# Shaping a minibinder for an archaeal redoxin

The starting design is a helical minibinder of 64 residues, modelled with its second and third helices against the target, a redoxin family protein from Archaea.

Target sequence: MLKRRRFLEGVVASALCLPRKAYANSFRLPDLEGFNEDGKATRLSEYYGNPILAHAWGAYCPPCIADIPFLNNLEQYIRVLGLYDMAGDDLNTARKKIKEIKEKQKHHAPNILLPTVSLLQLNRAYVEQTKERFLAIPTYFLLTKDAECIYIHKTNLTVEKETKKLQRKITKLQK

Starting design: MLLTKEEIIKELPEIDEDVEELLDILMDFVKDLQESGKVTWDEARDFILREIKLKYEFKKELEK

This is the structural model for those sequences.
Amino acid sequence: MLKRRRFLEGVVASALCLPRKAYANSFRLPDLEGFNEDGKATRLSEYYGNPILAHAWGAYCPPCIADIPFLNNLEQYIRVLGLYDMAGDDLNTARKKIKEIKEKQKHHAPNILLPTVSLLQLNRAYVEQTKERFLAIPTYFLLTKDAECIYIHKTNLTVEKETKKLQRKITKLQK
Amino acid sequence: MLLTKEEIIKELPEIDEDVEELLDILMDFVKDLQESGKVTWDEARDFILREIKLKYEFKKELEK
């Protein structure tokens, strides 16, 4: 199987130093296609309507797993949605992996299981917005009820000081 | 040897425009991995075929 970590470590950003056209207003994530945890087709826009803390993560990512207890705590303040990297697995394998992790970690938030093309679309949007070389995981996207991404949190949630910063932004958004 | 789009197309039933667009994206993605020696021809082929199978499964689920 392909070494899926290479996708996350090695995707080269499309290079233009930001033309002023990207100055604009709110950033929106692409309407990512994937499967819910029951194996049914879904897309990101089906989850809109309330503020969302979306997180890009995968089973191969130890820092992502380490963040889950902190995500469980955040669920009391904001809807959490996983953007789960299927990492080249077939659907049944991905569903089994995520079920096992969620059971072990007592994690209840829903996930969209994303094929690689959806992760590539997310990465392209991320690079265009942030000017970084690629989307590293875990990464968190704070979405308003109108699906506007107003904050991208790039630090593991285990870093307490940075997580408090995220919590303040969530509180401010929810008021 | 680098995997070619034509080699993948030969292994697929009829493909439509959205599957072909997906294939183009995937071929670009694996090309960098192959050129850097991170994946073999067989690994790249198996990966692409699995990703295309997921696209067919997604389309099938939408028809439900």

The binder's second helix lies against target Phe7, Val11, Thr116, Val117 and Leu120. Its third runs from target Thr116 past the loop around Gly88 to the strands bearing Glu33, Phe35 and Ala41. All structures and binding outcomes here are computed predictions, not measurements.

Each mutant is compared with the working design, the best so far, and mutated positions always belong to the binder.

## Valine in place of Leu54

Problem: What does a shorter hydrophobic side chain do in the third helix?

Solution: The predicted effect is strongly negative. Leucine nestles among target Phe35, Met86, Asp90, Leu91 and Pro115. Valine keeps only Phe35 and Pro115, and binder Glu57 loses Phe35. Valine branches close to the backbone and probably cannot reach far enough.

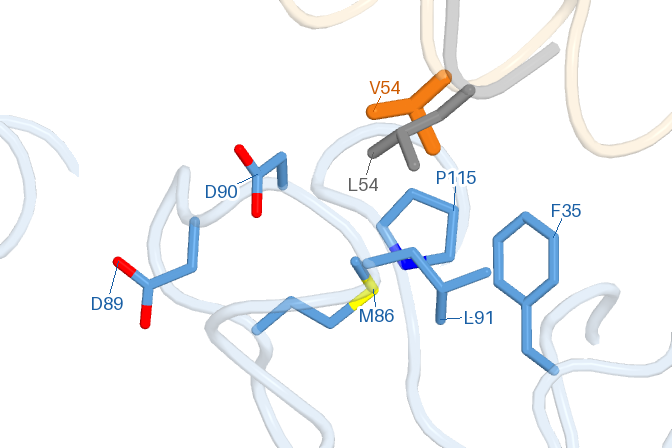
Valine (orange) in place of Leu54 (gray), with target residues in blue, including Phe35, Met86 and Leu91. In every panel, a dashed line is a polar contact in that particular model; the discussion ignores those that don't recur across predictions.

## Aspartate in place of Ala44

Problem: How does an extra acid fare in the third helix?

Solution: It is computed to be unfavorable. Neither residue steadily touches the target, though binder Phe29 loses target Phe7. The contacts offer no direct explanation, but aspartate's poor helix-forming tendency may contribute.

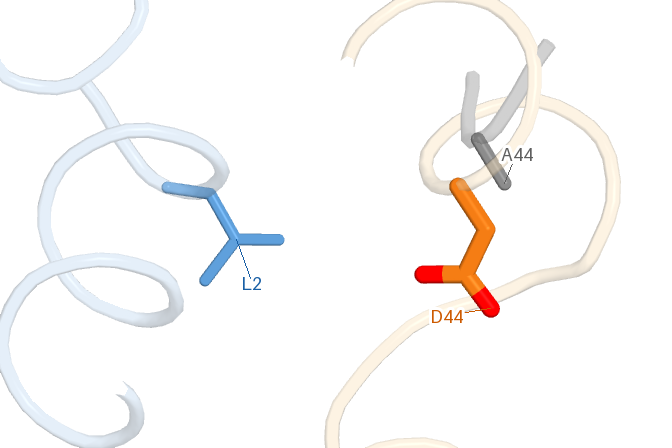
Aspartate in place of Ala44, with target Leu2.

## Arginine in place of Lys55

Problem: Does the choice of positive side chain matter here?

Solution: Arginine comes out ahead in the prediction and joins the working design. Both residues form a salt bridge with target Glu33. Arginine's flat guanidinium group may pair with that carboxylate in a better geometry.

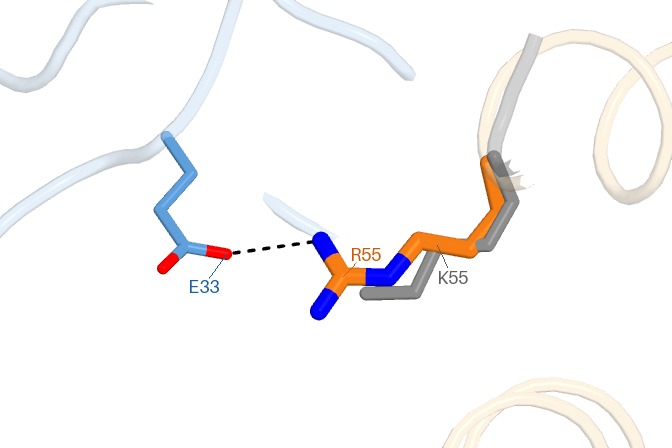
Arginine in place of Lys55, with target Glu33.

## Valine in place of Leu33

Problem: What follows from shortening this leucine in the second helix?

Solution: The predicted effect is neutral, so leucine stays. In the current working design it has no steady target contact. Valine just grazes target Gly10, while binder Val39 gains contact with target Arg6.

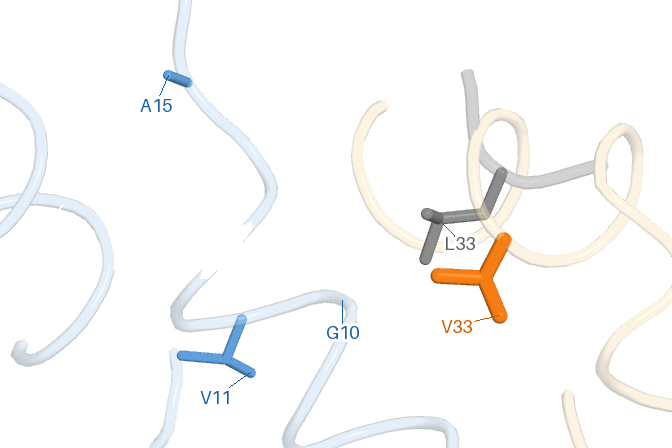
Valine in place of Leu33, with target Gly10, Val11 and Ala15.

## Glycine in place of Asp46

Problem: What happens when this third-helix side chain is removed?

Solution: The mutant comes out level in the prediction and is not kept. Neither residue has a lasting target contact, so the interface seems to depend little on this aspartate.

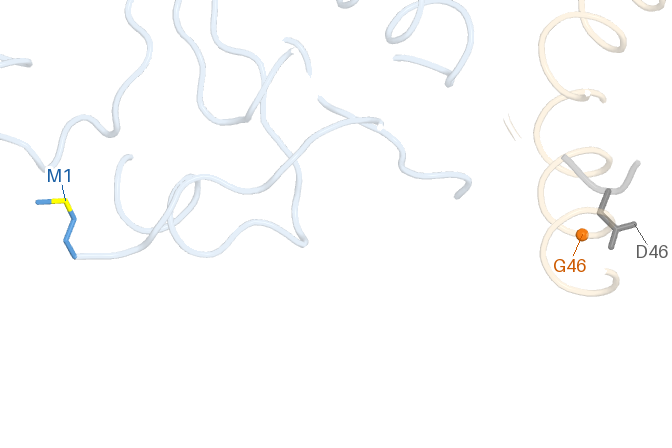
Glycine in place of Asp46, with target Met1.

## Glutamate in place of Arg55

Problem: How does the design respond to reversing this charge?

Solution: The mutation is computed to be highly unfavorable. Arginine pairs with target Glu33, whereas the mutant cannot be placed reliably on the target. Replacing attraction with repulsion between acids is the likely cause.

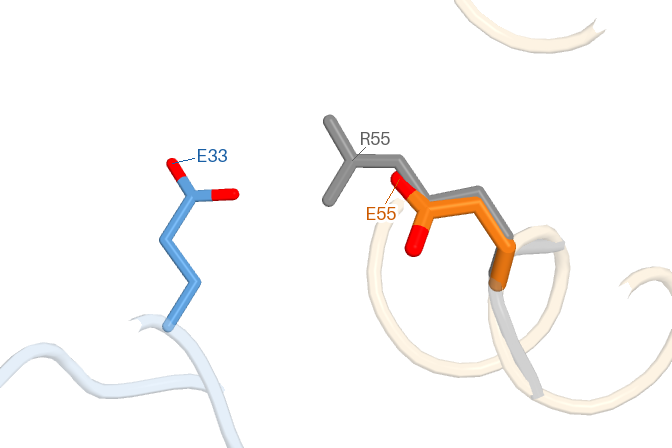
Glutamate in place of Arg55, overlaid on the working design's pose, with target Glu33.

## Alanine in place of Glu51

Problem: What does trimming this third-helix acid to a methyl group do?

Solution: The mutant falls far behind in the prediction. Glutamate rests against target Thr116 and hydrogen-bonds to both its backbone and side chain. Alanine cannot supply those bonds, which may be why no dependable binding arrangement emerges.

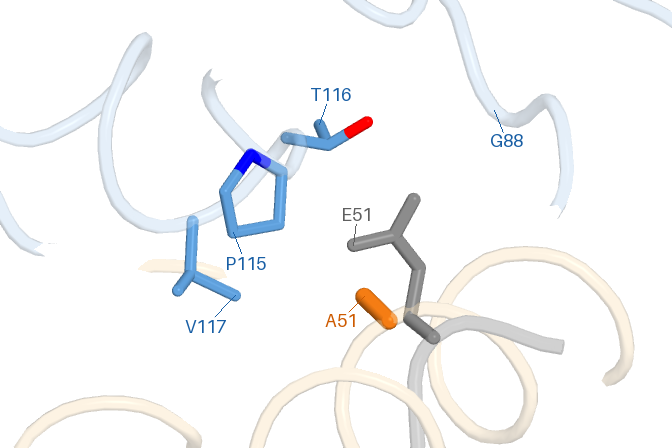
Alanine in place of Glu51, with target Pro115, Thr116 and Val117.

## Leucine in place of Arg55

Problem: How does an uncharged, hydrophobic residue fare here?

Solution: The predicted effect is negative. The salt bridge to target Glu33 disappears, and the binder sits differently, with leucine against target Phe134. Together with the lysine and glutamate results, this suggests that positive charge helps fix the binder's placement.

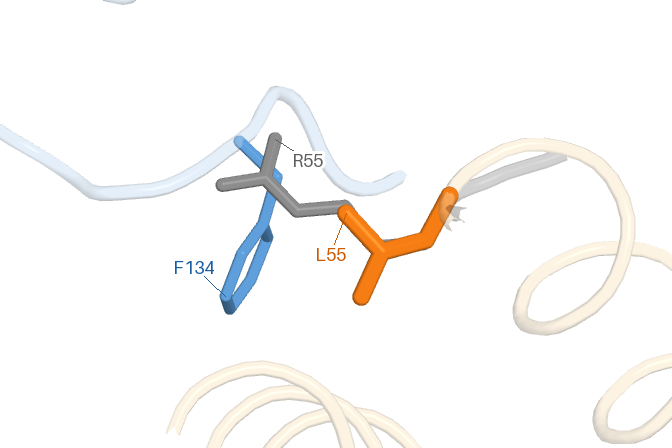
Leucine in place of Arg55, with target Phe134 and the working design overlaid on the mutant's pose.

## Asparagine in place of Leu33

Problem: What does a polar amide do at this second-helix position?

Solution: It is computed to be strongly unfavorable. Although leucine has no steady target contact, replacing it shifts the binder. Asparagine brushes target Pro63, Ala66 and Asn156, and binder Phe29 loses target Thr116. Since valine is tolerated, hydrophobic character here may support the binder's own packing.

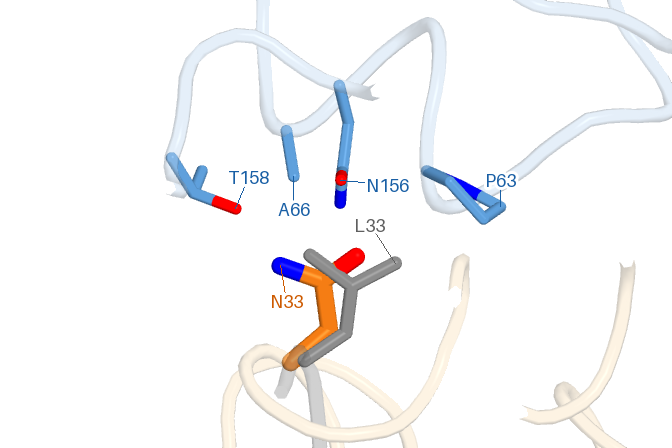
Asparagine in place of Leu33, with target Pro63, Ala66 and Asn156 and the working design overlaid on the mutant's pose.

## Asparagine in place of Leu22

Problem: How does the same exchange play out earlier in that helix?

Solution: The predicted effect is positive, and the working design now carries Asn22 alongside Arg55. Asparagine lies against target Val117, as leucine does, while binder Leu26 gains contact with target Thr116. The helix may settle more snugly, though the contacts leave the cause uncertain.

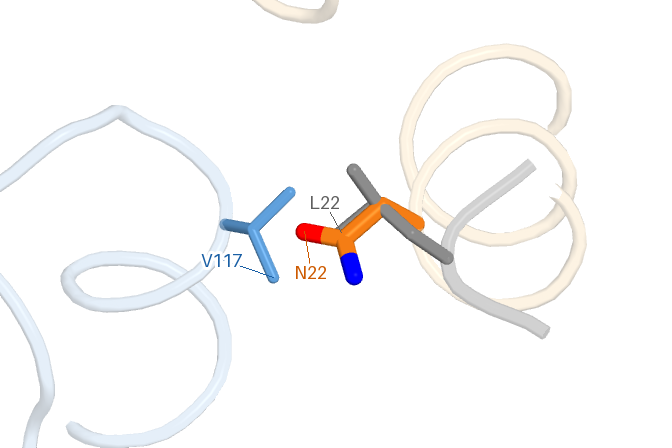
Asparagine in place of Leu22, with target Val117.

## Tyrosine in place of Lys38

Problem: What does an aromatic ring do in the loop before the third helix?

Solution: The computed outcome is essentially unchanged, so lysine remains. By now lysine only skims target Arg6, and tyrosine finds no steady partner. Little seems to be at stake.

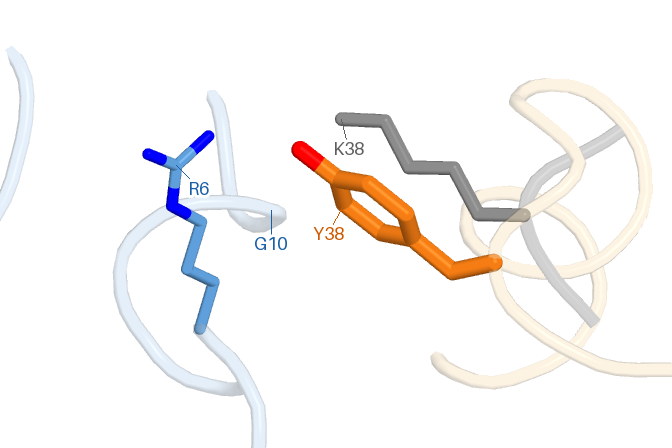
Tyrosine in place of Lys38, with target Arg6 and Gly10.

## Asparagine in place of Leu54

Problem: How does a polar residue of similar shape compare with this leucine?

Solution: They come out about even in the prediction, and leucine is retained. Asparagine trades leucine's hydrophobic packing for hydrogen bonds to the backbone of target Asp89 and Leu91. Like leucine, it branches farther out than valine, so reaching this target loop may matter more than being hydrophobic.

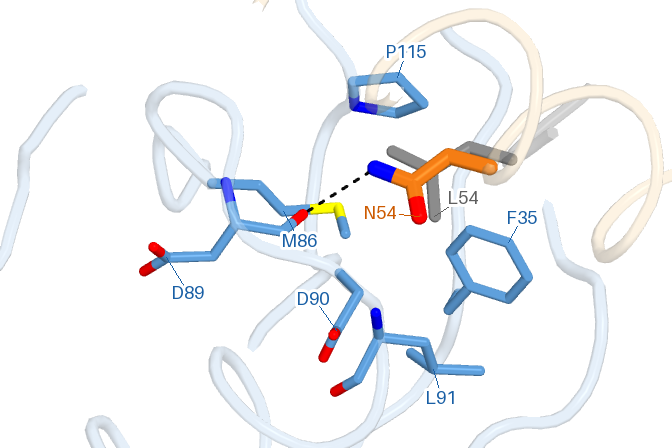
Asparagine in place of Leu54, with target Phe35, Asp89 and Leu91.

## Tyrosine in place of Glu43

Problem: What does exchanging an acid for a ring do early in the third helix?

Solution: The predicted effect is neutral, and glutamate stays. It makes only glancing contact with target Lys3, as tyrosine does with target Val11. Neither appears close enough to contribute much.

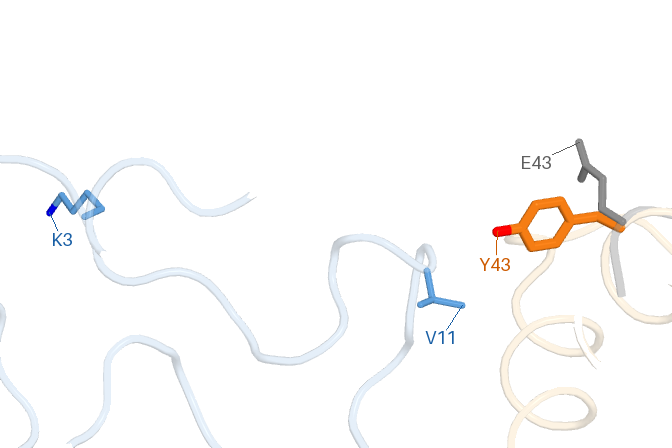
Tyrosine in place of Glu43, with target Lys3 and Val11.

## Lysine in place of Phe29

Problem: What happens when this second-helix ring gives way to a flexible, charged chain?

Solution: The mutant comes out far behind in the prediction. Phenylalanine covers target Val11, Thr116 and Leu120, a largely nonpolar patch probably ill suited to a charge. The mutant docks differently, with lysine against target Ala136, Ile137 and Pro138. Its hydrogen bonds involving target Pro138, Lys154 and Asn156 apparently do not compensate.

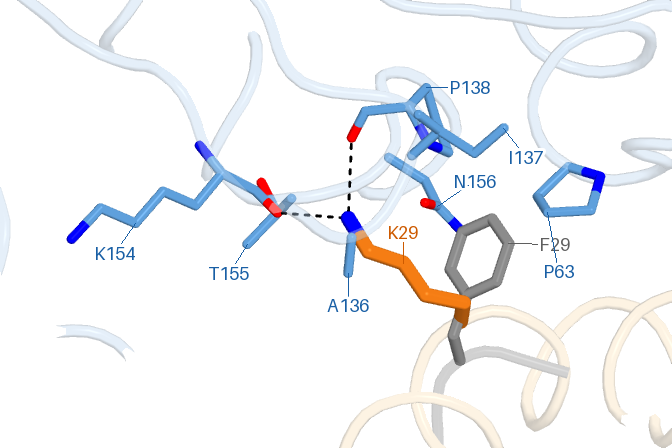
Lysine in place of Phe29, with target Pro138, Lys154 and Asn156 and the working design overlaid on the mutant's pose.

## Methionine in place of Glu61

Problem: How does a long, nonpolar side chain fare near the binder's end?

Solution: It is computed to be neutral and is not adopted. Methionine keeps glutamate's contact with target Ala41 and adds Phe35 and Lys40. Binder Ile25 gains target Leu120, but binder Glu57 loses target Phe35, so gains and losses may offset each other.

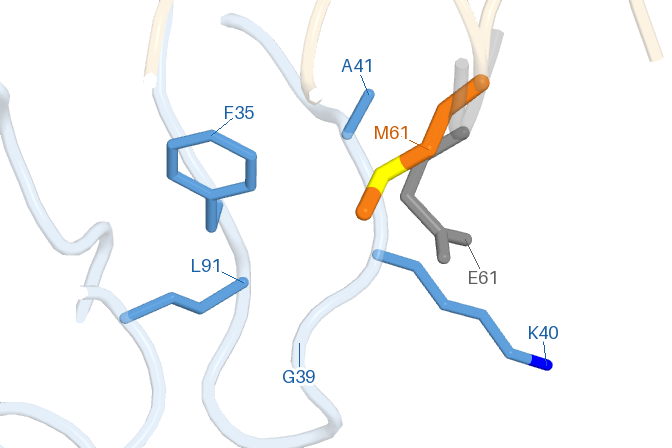
Methionine in place of Glu61, with target Phe35, Lys40 and Ala41.

## Phenylalanine in place of Leu62

Problem: What does more bulk do at the neighboring position?

Solution: The mutant comes out level in the prediction, so leucine stays. The ring extends leucine's contact with target Ala41 to Glu33, Thr42 and Arg43. The binder's second helix gains contacts with target Leu120, Gln121 and Arg124 but loses some with Thr116 and Val117, apparently an even trade.

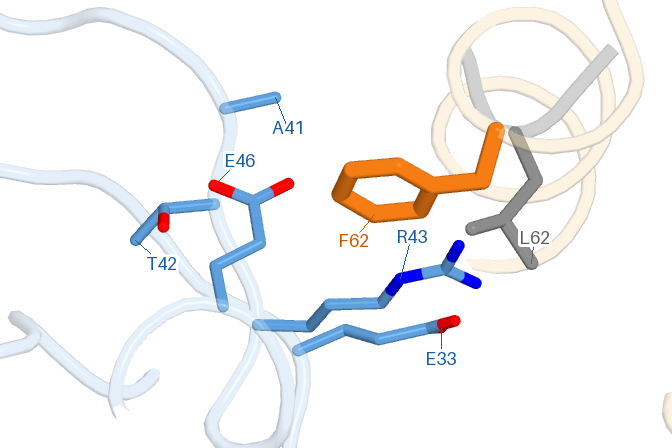
Phenylalanine in place of Leu62, with target Glu33, Ala41, Thr42 and Arg43 and the working design overlaid on the mutant's pose.

## Tryptophan in place of Glu51

Problem: How does a large aromatic side chain compare with this acid?

Solution: The predicted effect is sharply negative, and the mutant has no reliable placement. Tryptophan cannot reproduce the carboxylate's hydrogen bonds to target Thr116. Because small alanine also fares badly, losing those bonds is a likelier shared explanation than size.

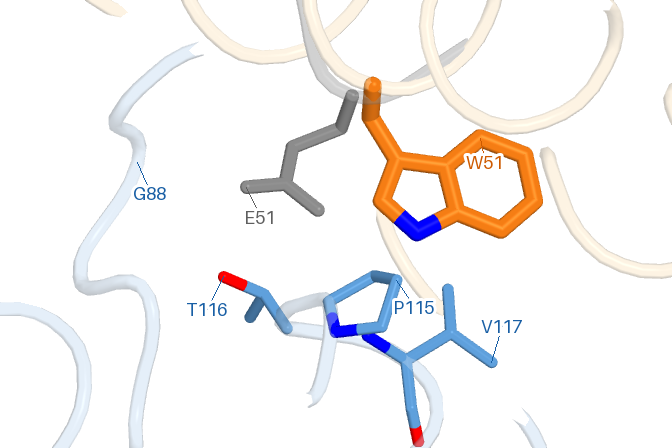
Tryptophan in place of Glu51, overlaid on the working design's pose, with target Pro115, Thr116 and Val117.

## Leucine in place of Phe58

Problem: What changes when this third-helix residue stays hydrophobic but loses its ring?

Solution: The mutation is computed to be unfavorable. Leucine touches the same target residues, Glu33, Gly34, Phe35 and Ala41, but binder Leu54 loses target Pro115. A broad, flat ring probably covers these strands more fully.

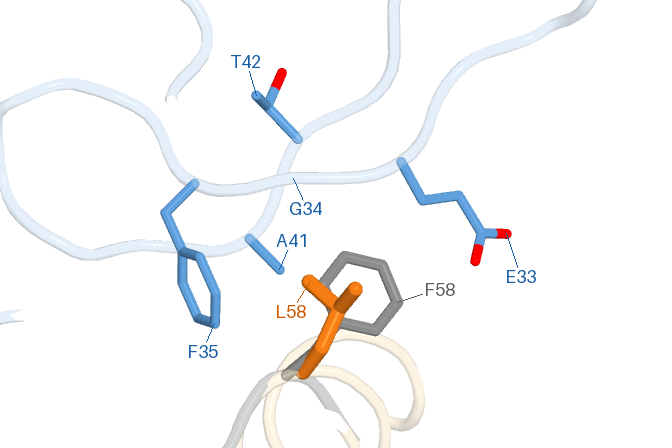
Leucine in place of Phe58, with target Glu33, Gly34, Phe35 and Ala41.

## The final design

The best design carries arginine in place of Lys55 and asparagine in place of Leu22. It comes out far ahead of the start in the prediction, with a confidently modelled interface.

Final sequence: MLLTKEEIIKELPEIDEDVEENLDILMDFVKDLQESGKVTWDEARDFILREIKLRYEFKKELEK

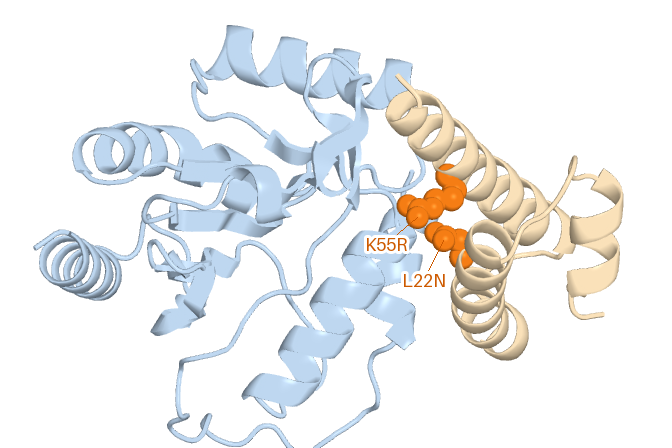
The final complex, with the target pale blue, the binder pale orange and the side chains that differ from the start as orange spheres.

## What this target wants

The predictions favor a binder with glutamate at 51 to hydrogen-bond with target Thr116, and a positive residue at 55, preferably arginine, facing target Glu33. They favor phenylalanine at 29 over the patch around target Val11 and Leu120, and again at 58 across the strands. Position 54 appears to need reach toward target Leu91, through either leucine's packing or asparagine's hydrogen bonds. Beside target Val117, asparagine is preferred to leucine at 22.

The predictions argue against removing the carboxylate at 51, an acid or leucine at 55, lysine at 29, valine at 54 and leucine at 58. They also discourage asparagine at 33 and aspartate at 44, even though the residues replaced had no steady target contact. Binder positions 38, 43, 46, 61 and 62 tolerate the mutations tried, but extra contacts at the edge bring no predicted gain.